A minibinder against a putative uracil phosphoribosyltransferase

An exposed β-strand offers backbone hydrogen bonds to a partner, but that partner must also fit the side chains around it. On the putative uracil phosphoribosyltransferase from Prochlorococcus, the site combined a largely hydrophobic N-terminal strand with a neighboring helix bearing asparagines and lysines. A binder therefore had to cover nonpolar surface while accommodating polar and charged groups close by.

Target sequence: MAMSLKVIVPPHPLIKHWLSILREENTPNILYSTGYEQLGKWLTYEALRDWLPYKKETINTNNGKAEGFFINNDYPIKVIAQMPEGLSLWYGAKEVIPNTTLYLGELPTKIDDNVGVILYSEQIKMKSNPIETLINLKRLGVESNRILLITSICSNKGLNEIAKIFPQQMIYTSCIDEEEDKSNLLKPGIGEPLLRLSTIFSVKN

Starting minibinder, 73 residues: GRRAYLLILRGEDDLGRLRLLYLLVEAPEDEPPTVNLDDYPGVESVTAYRGDDLDEPVPVRVRSSDGPDVILN

Predicted starting complex, target first:
């Protein structure tokens, strides 16, 4: 049994474009927020290709029968969004995901065996990452193969921390920034989303 | 004794997306850690680190059915 943390970095030019907008230090807060939402949208689009259950049915068209493909609603999807980054990713992603239930903050008290989970997380860094949420999901009976983890950017050190505990987790991200600085910011990174997403979250310089 | 290593396998999937596999392995400390690429189709490069030191890569033995073992640094 091969045990490997799988990380997918889609090469899509829209993902690269919005990542660059987030990296630019002079990007206005409104555009930064739009860029985060756009990353969420396009990362989700790519990730669902591999993960979304569907079923085939014969449908009647105005001009005869055709084969239809439909999302399989027997496998509901719950969305967990960590604030503030995960919520920003989700706000874009909701345009492409049909029929989901959103949870912010605390997890539901029960998650049924047929439910898939999409986790929109904070950046994955050595000292700040979604490991606690993943542990809590496992305690609710949600194994890694039912979790789709989507994040804006990661570091090698952060991914190593997840691999130590969840070696079969699948992760979609726009980029791996291999270095963290002394303040545990990714390099070159996207700055501090808490500051850049809204003036409501501003702290002193 | 045995040590933990992190192996990062880089390649592309069938859709041309960059795919990275982060493998944690234990191996004898007196030999390079080994990975068999027959188990991981599409891998183009391998980088290894000691599990407690991700700042400096270490040698890795790459095995496949296509030829002899190769040690990468």
């Amino acid at each position: 049994m091969a045990m490997s943390l799988k990380v997918i970095v889609p090469p899509h030019p829209l993902i690269k474009h919005w990542l660059s907008i987030l990296r630019e230090e002079n990007t206005p807060n409104i555009l930064y927020s739009t860029g985060y939402e756009q990353l969420g949208k396009w990362l989700t689009y790519e990730a669902l290709r591999d993960w979304l259950p569907y079923k085939k049915e014969t449908i009647n068209t105005n001009n005869g029968k055709a084969e239809g493909f439909f999302i399989n609603n027997d496998y509901p999807i719950k969305v967990i969004a960590q604030m503030p980054e995960g919520l920003s990713l989700w706000y874009g992603a909701k345009e492409v995901i049909p029929n989901t239930t959103l949870y912010l903050g605390e997890l539901p008290t029960k998650i049924d065996d047929n439910v898939g989970v999409i986790l929109y997380s904070e950046q994955i860094k050595m000292k700040s990452n979604p490991i606690e949420t993943l542990i809590n999901l496992k305690r609710l009976g949600v194994e890694s193969n039912r979790i789709l983890l989507i994040t804006s950017i990661c570091s090698n050190k952060g991914l190593n921390e997840i691999a130590k505990i969840f070696p079969q987790q699948m992760i979609y991200t726009s980029c791996i920034d291999e270095e963290e600085d002394k303040s545990n910011l990714l390099k070159p990174g996207i700055g501090e989303p808490l500051l850049r997403l809204s003036t409501i979250f501003s702290v002193k310089n | 004794g045995r040590r933990a290593y992190l192996l990062i396998l880089r390649g592309e999937d069938d859709l041309g997306r960059l795919r990275l596999l982060y493998l944690l392995v234990e191996a004898p400390e007196d030999e390079p850690p080994t990975v068999n690429l027959d188990d991981y189709p599409g891998v183009e490069s391998v980088t290894a680190y000691r599990g407690d030191d991700l700042d400096e890569p270490v040698p890795v033995r790459v095995r496949s059915s296509d030829g002899p073992d190769v040690i990468l640094n």

All structures and binding effects described here were computed, and none was tested by experiment.

In the starting design, binder Leu18, Leu20 and Tyr22, on the second strand, paired through their backbones with target Val9, Val7 and Leu5. Binder loop residues Leu54 and Asp55 met the helix. Each mutant was compared with the reference, meaning the best design up to that point, and only improvements were carried forward.

Mutant 1. Leu20Val was predicted to strengthen binding greatly and became the reference. Like leucine, valine at this second-strand position paired with the backbone of target Val7 and rested against target Ile176. Elsewhere, binder Arg17 lost a hydrogen bond to the backbone of target Glu46. These contacts did not explain the gain, though the preference of β-branched residues for strands may have contributed.

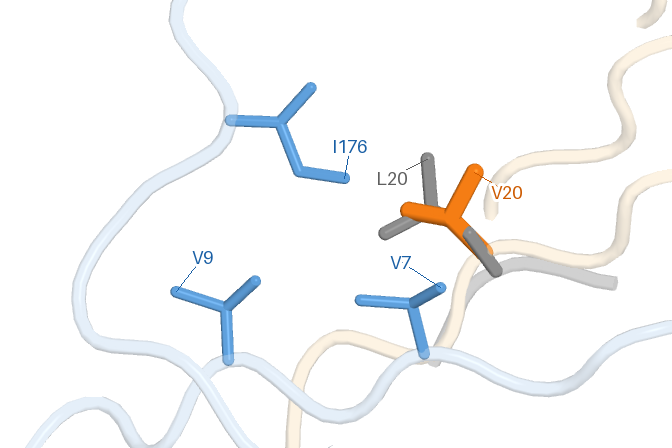
Leu20Val is shown with the old side chain in gray, the new one in orange, and target Val7, Val9 and Ile176 in blue. Only one of the repeated predictions is pictured each time, with dashes for its possible hydrogen bonds; the text counts only contacts that most of the models share.

Mutant 2. With Leu18Met and Tyr40Gln, predicted binding was reduced. Methionine kept leucine's backbone pairing and packing with target Val9. In a binder loop, Tyr40 had grazed target Ala2, whereas glutamine found no lasting contact. This comparison alone could not assign the loss to either mutation.

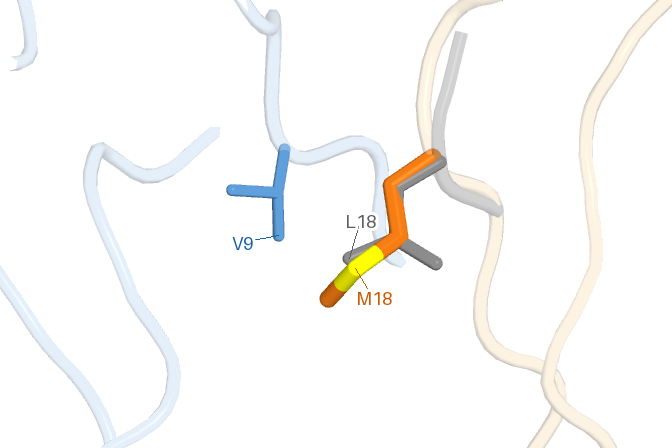
Leu18Met is shown beside target Val9.

Mutant 3. Val70Asp was predicted to be tolerated, without a gain. Neither residue made sustained contact with the target from this position on the sixth strand, which probably explained why the added charge mattered little.

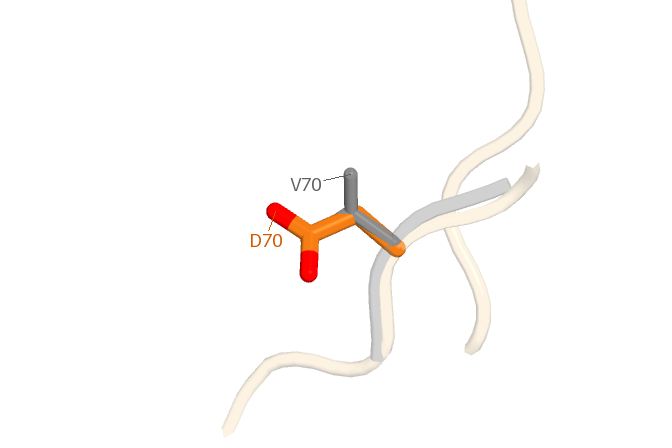
Val70Asp is shown with no target residue near enough to draw.

Mutant 4. Leu21Met left predicted binding essentially unchanged. On the second strand, leucine had lain against target Lys6, and the flexible methionine reached target Ser4 as well. The wider contact brought no evident benefit, and leucine stayed.

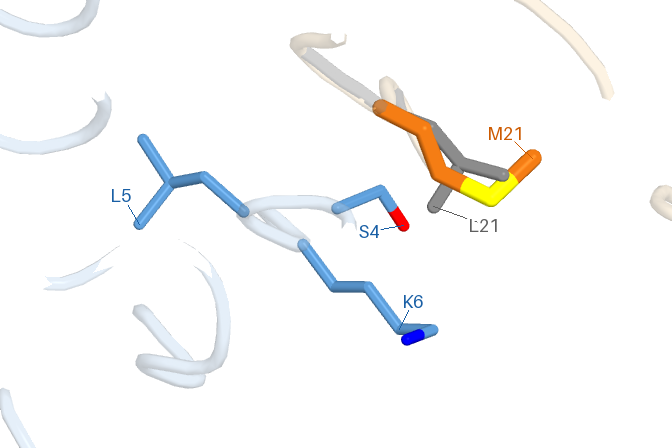
Leu21Met is shown with target Ser4, Leu5 and Lys6.

Mutant 5. The Tyr22Ile mutant was expected to be a much weaker binder. Besides pairing with the target strand, tyrosine had packed against target Leu5, Val7, Asn156 and Leu159 and hydrogen-bonded to Asn156. The mutant could not be placed reliably on the target. Isoleucine, shorter and without a hydroxyl, presumably could not bridge strand and helix in the same way.

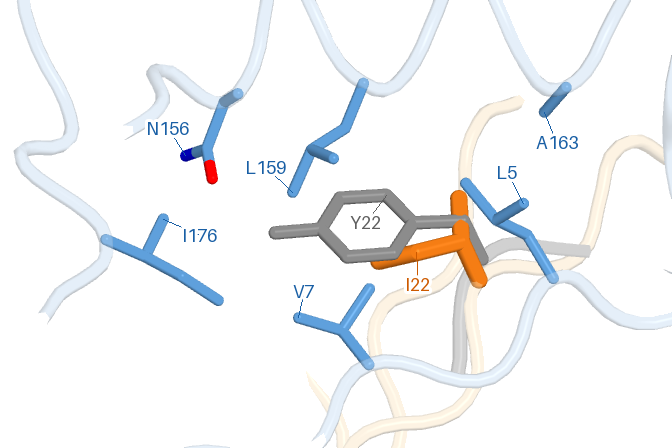
Tyr22Ile is shown among target Leu5, Val7, Asn156 and Leu159.

Mutant 6. Leu18Met with Tyr40Phe left predicted binding about the same, and neither was kept. Binder Met18 again preserved the contacts with target Val9, while Phe40 packed against target Ala2. This mutant differed from mutant 2 only at position 40, suggesting that an aromatic ring suited that small nonpolar contact better than a polar amide.

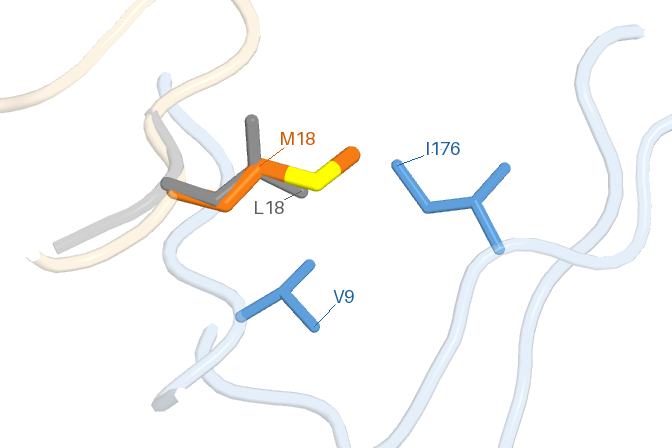
Leu18Met is shown near target Val9 and Ile176.

Mutant 7. Arg17Trp with Leu54Trp was predicted to be severely damaging. Binder Arg17, on the second strand, had contacted target Ile8 and Pro11 and formed a salt bridge with target Asp50. Binder Leu54 had leaned on target Lys157 and Asn160. No dependable bound arrangement emerged for the mutant. Either indole may have been too bulky, but their effects were not separated.

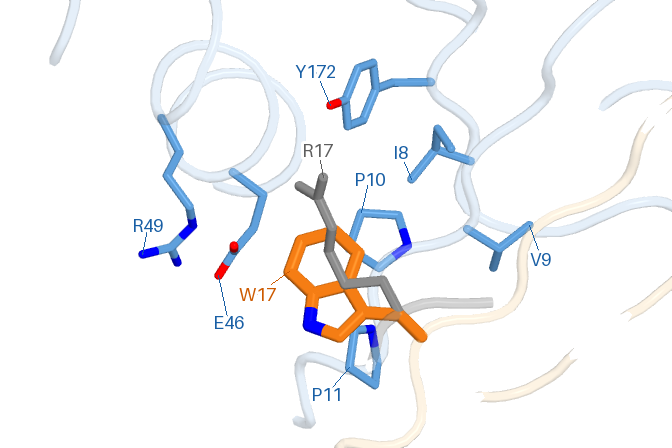
Arg17Trp is shown with nearby target residues, including Ile8, Pro11, Glu46 and Arg49.

Mutant 8. Leu15Tyr and Asp55Trp together were predicted to weaken binding. Loop residue 15 packed against target Arg49 both before and after. Binder Trp55 exchanged the salt bridge to target Lys157 for packing against Asn156, Lys157 and Asn160, while binder Leu54 lost its helix contacts. Lost charge pairing and crowding of the loop were plausible costs, although binder Arg17 regained its hydrogen bond to the backbone of target Glu46.

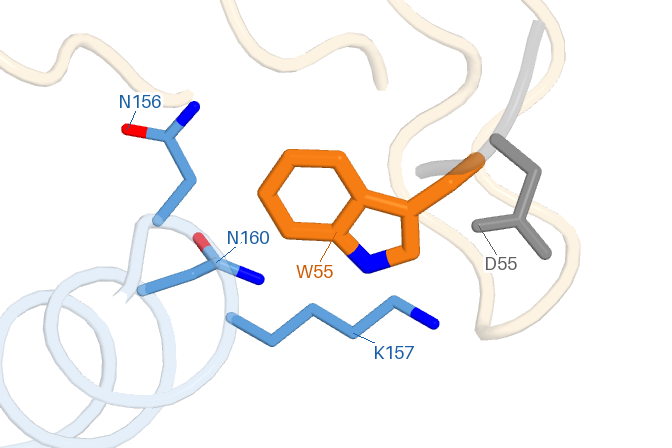
Asp55Trp is shown beside target Asn156, Lys157 and Asn160.

Mutant 9. With Arg19Tyr and Leu21Ile, predicted binding was sharply reduced. Both second-strand side chains changed partners: position 19 moved from target Ile8 to Lys6, and position 21 from target Lys6 to Ser4. The pair may have fitted the target strand less well, but neither mutation could be blamed alone.

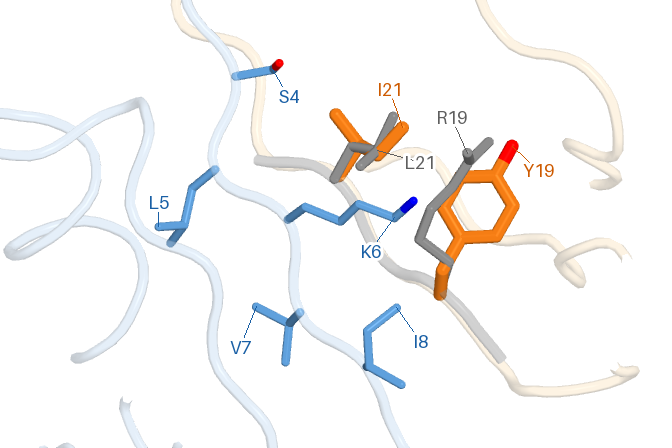
Arg19Tyr and Leu21Ile are shown along target residues Ser4 to Ile8.

Mutant 10. Gly51Asp was predicted to be advantageous and joined Val20 in the reference. The loop glycine had only brushed target Asn160, whereas Asp51 engaged it in a hydrogen bond involving the backbone. Binder Leu54 also gained contact with target Asn156. No new salt bridge appeared, so the benefit may have come from a less flexible loop settling against the helix.

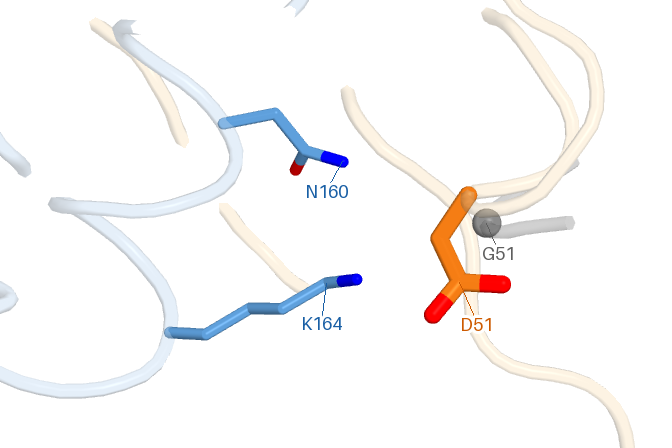
Gly51Asp is shown with target Asn160 and Lys164.

Mutant 11. Leu15Tyr alone was predicted to be tolerated and was not kept. Leucine had skimmed target Arg49 and Asp50, while tyrosine packed against Arg49. Binder Arg17 added contact with target Pro10, plus a salt bridge and hydrogen bond to target Glu46, without net benefit. This pointed to Asp55Trp as the likelier problem in mutant 8, although the reference had since changed.

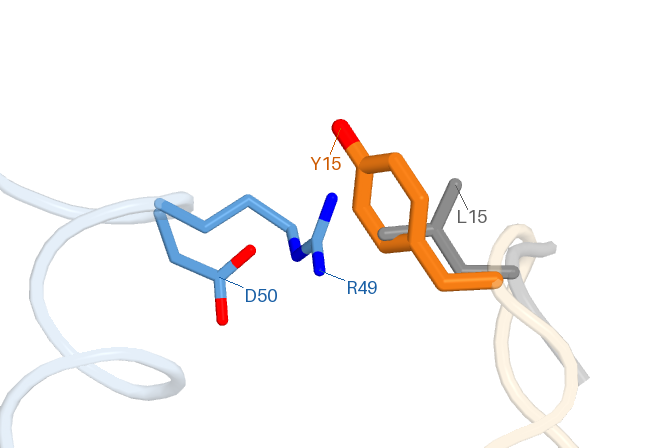
Leu15Tyr is shown next to target Arg49 and Asp50.

Mutant 12. Arg17Asn with Arg19Val improved predicted binding, and both entered the reference. Binder Asn17 kept contact with target Ile8 but gave up Pro11 and the salt bridge to Asp50. Binder Val19 kept target Lys6 and released Ile8. The arginines had sat near target Arg49 and Lys6, respectively, so relief of like-charge repulsion may have outweighed the lost contacts. The credit belonged to the pair.

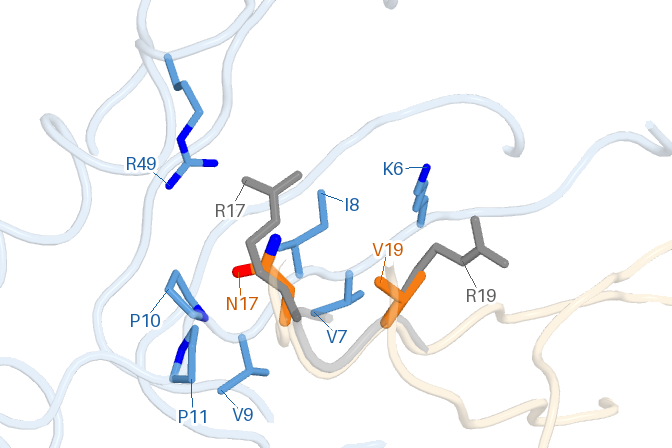
Arg17Asn and Arg19Val are shown with target Lys6 to Pro11 and Arg49.

Mutant 13. The binder mutations Ile8His and Gly16Val were predicted to weaken binding greatly. On the first strand, histidine retained isoleucine's contact with target Asn156 and added a hydrogen bond to Asn160. Position 16 remained in glancing contact with target Pro11. However, binder Arg10 lost its salt bridge to target Glu178, and binder Tyr22 and Leu24 lost packing against target Asn156 and Ala163, respectively, suggesting a wider disturbance.

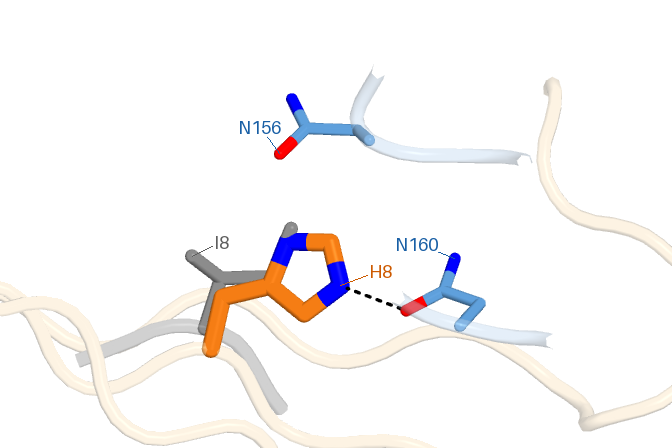
Binder Ile8His is shown with target Asn156 and Asn160.

Mutant 14. The Val19Ala mutant was expected to be a weaker binder. Valine had packed against target Lys6, whereas alanine only grazed Lys6, Val7 and Ile8. A lone methyl group probably offered too little surface and less support for the strand conformation.

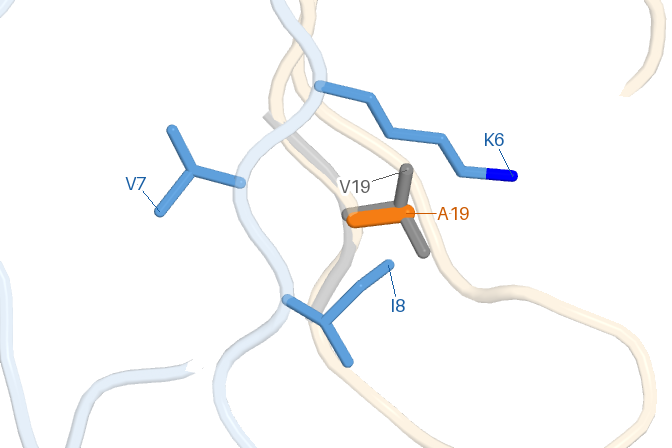
Val19Ala is shown opposite target Lys6, Val7 and Ile8.

Mutant 15. Gly16Ile was predicted to be highly damaging. Both residues scarcely reached target Pro11 from the second strand, so the contacts did not account for the loss. Glycine may have allowed a backbone shape or tight fit unavailable to β-branched residues, which would also be consistent with Gly16Val in mutant 13.

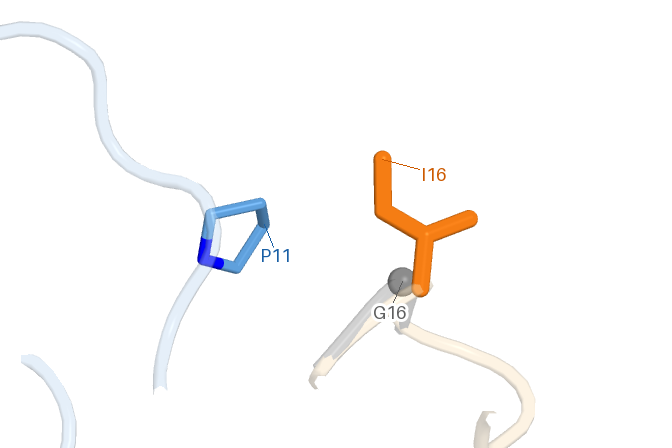
Gly16Ile is shown near target Pro11.

Mutant 16. With Asn17Arg and Leu54Ala, predicted binding fell steeply. Arginine kept target Ile8, reached Pro10 and Pro11 and restored the salt bridge to Asp50, but again lay near target Arg49. Alanine lost most of leucine's packing against the helix. Binder Asp51 switched its backbone hydrogen bond from target Asn160 to Lys164, binder Leu24 left target Ala163, and binder Asp39 picked up target Met1. Renewed repulsion and poorer loop packing could both have contributed.

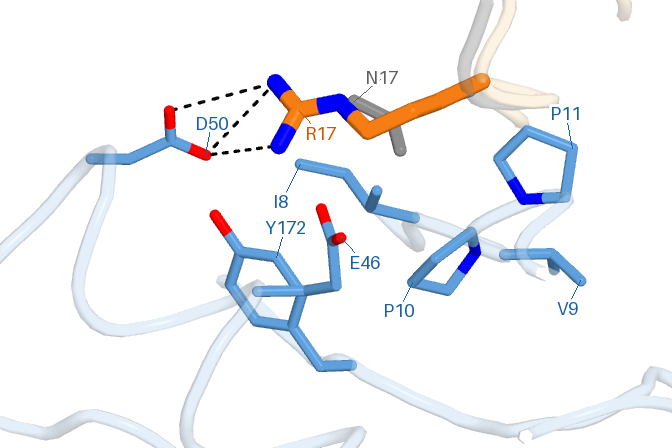
Asn17Arg is shown with target residues including Ile8, Pro10, Pro11 and Asp50.

Mutant 17. Leu54Asp was predicted to weaken binding and was not kept. Aspartate replaced leucine's packing against target Asn156, Lys157 and Asn160 with a salt bridge to Lys157 and a hydrogen bond to Asn160. Binder Asp51 again shifted to target Lys164, while binder Tyr22 and Leu24 lost packing against target Asn156 and Ala163. The new polar interactions apparently did not repay the loss of nonpolar contact.

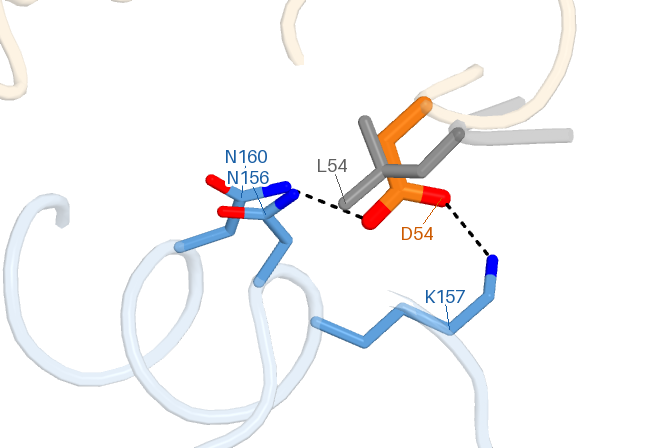
Leu54Asp is shown beside target Asn156, Lys157 and Asn160.

The best design overall was mutant 12, which carried Arg17Asn, Arg19Val, Leu20Val and Gly51Asp. It was expected to be a much stronger binder than the starting design, and its interface was modeled with confidence.

Final sequence: GRRAYLLILRGEDDLGNLVVLYLLVEAPEDEPPTVNLDDYPGVESVTAYRDDDLDEPVPVRVRSSDGPDVILN

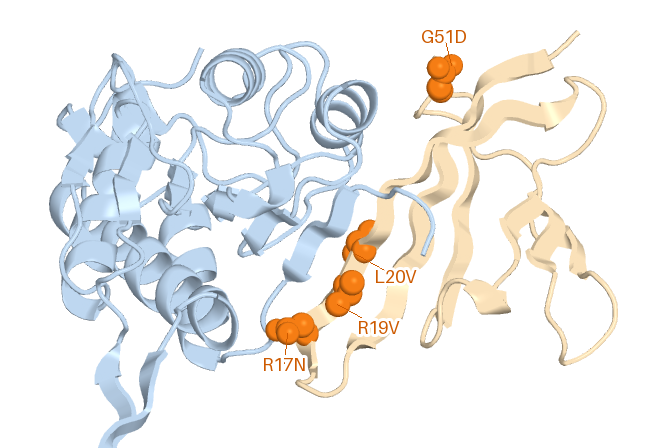
The final complex is shown with the target in pale blue, the binder in pale orange, and the side chains that differ from the start as orange spheres.

The predictions favored a binder that paired with the target strand through positions 18, 20 and 22, with valine at 20 and a tyrosine at 22 reaching across to the helix. They preferred the neutral pair Asn17 and Val19 to two arginines near target Arg49 and Lys6. Against the helix, they favored binder Asp51 and a medium-sized nonpolar side chain, leucine, at 54. Binder Asp55 opposite target Lys157 and an aromatic residue at 40 had less direct support.

The single mutations to avoid were Gly16Ile, Val19Ala, Tyr22Ile and Leu54Asp. Combinations placing tryptophan at binder positions 17 and 54 or at 55, tyrosine at 19 with isoleucine at 21, or arginine at 17 with alanine at 54 were also disfavored. Binder positions 15, 21 and 70 each tolerated a single mutation without benefit. Extra contacts alone did not ensure better predicted binding, particularly when existing packing against the helix was lost.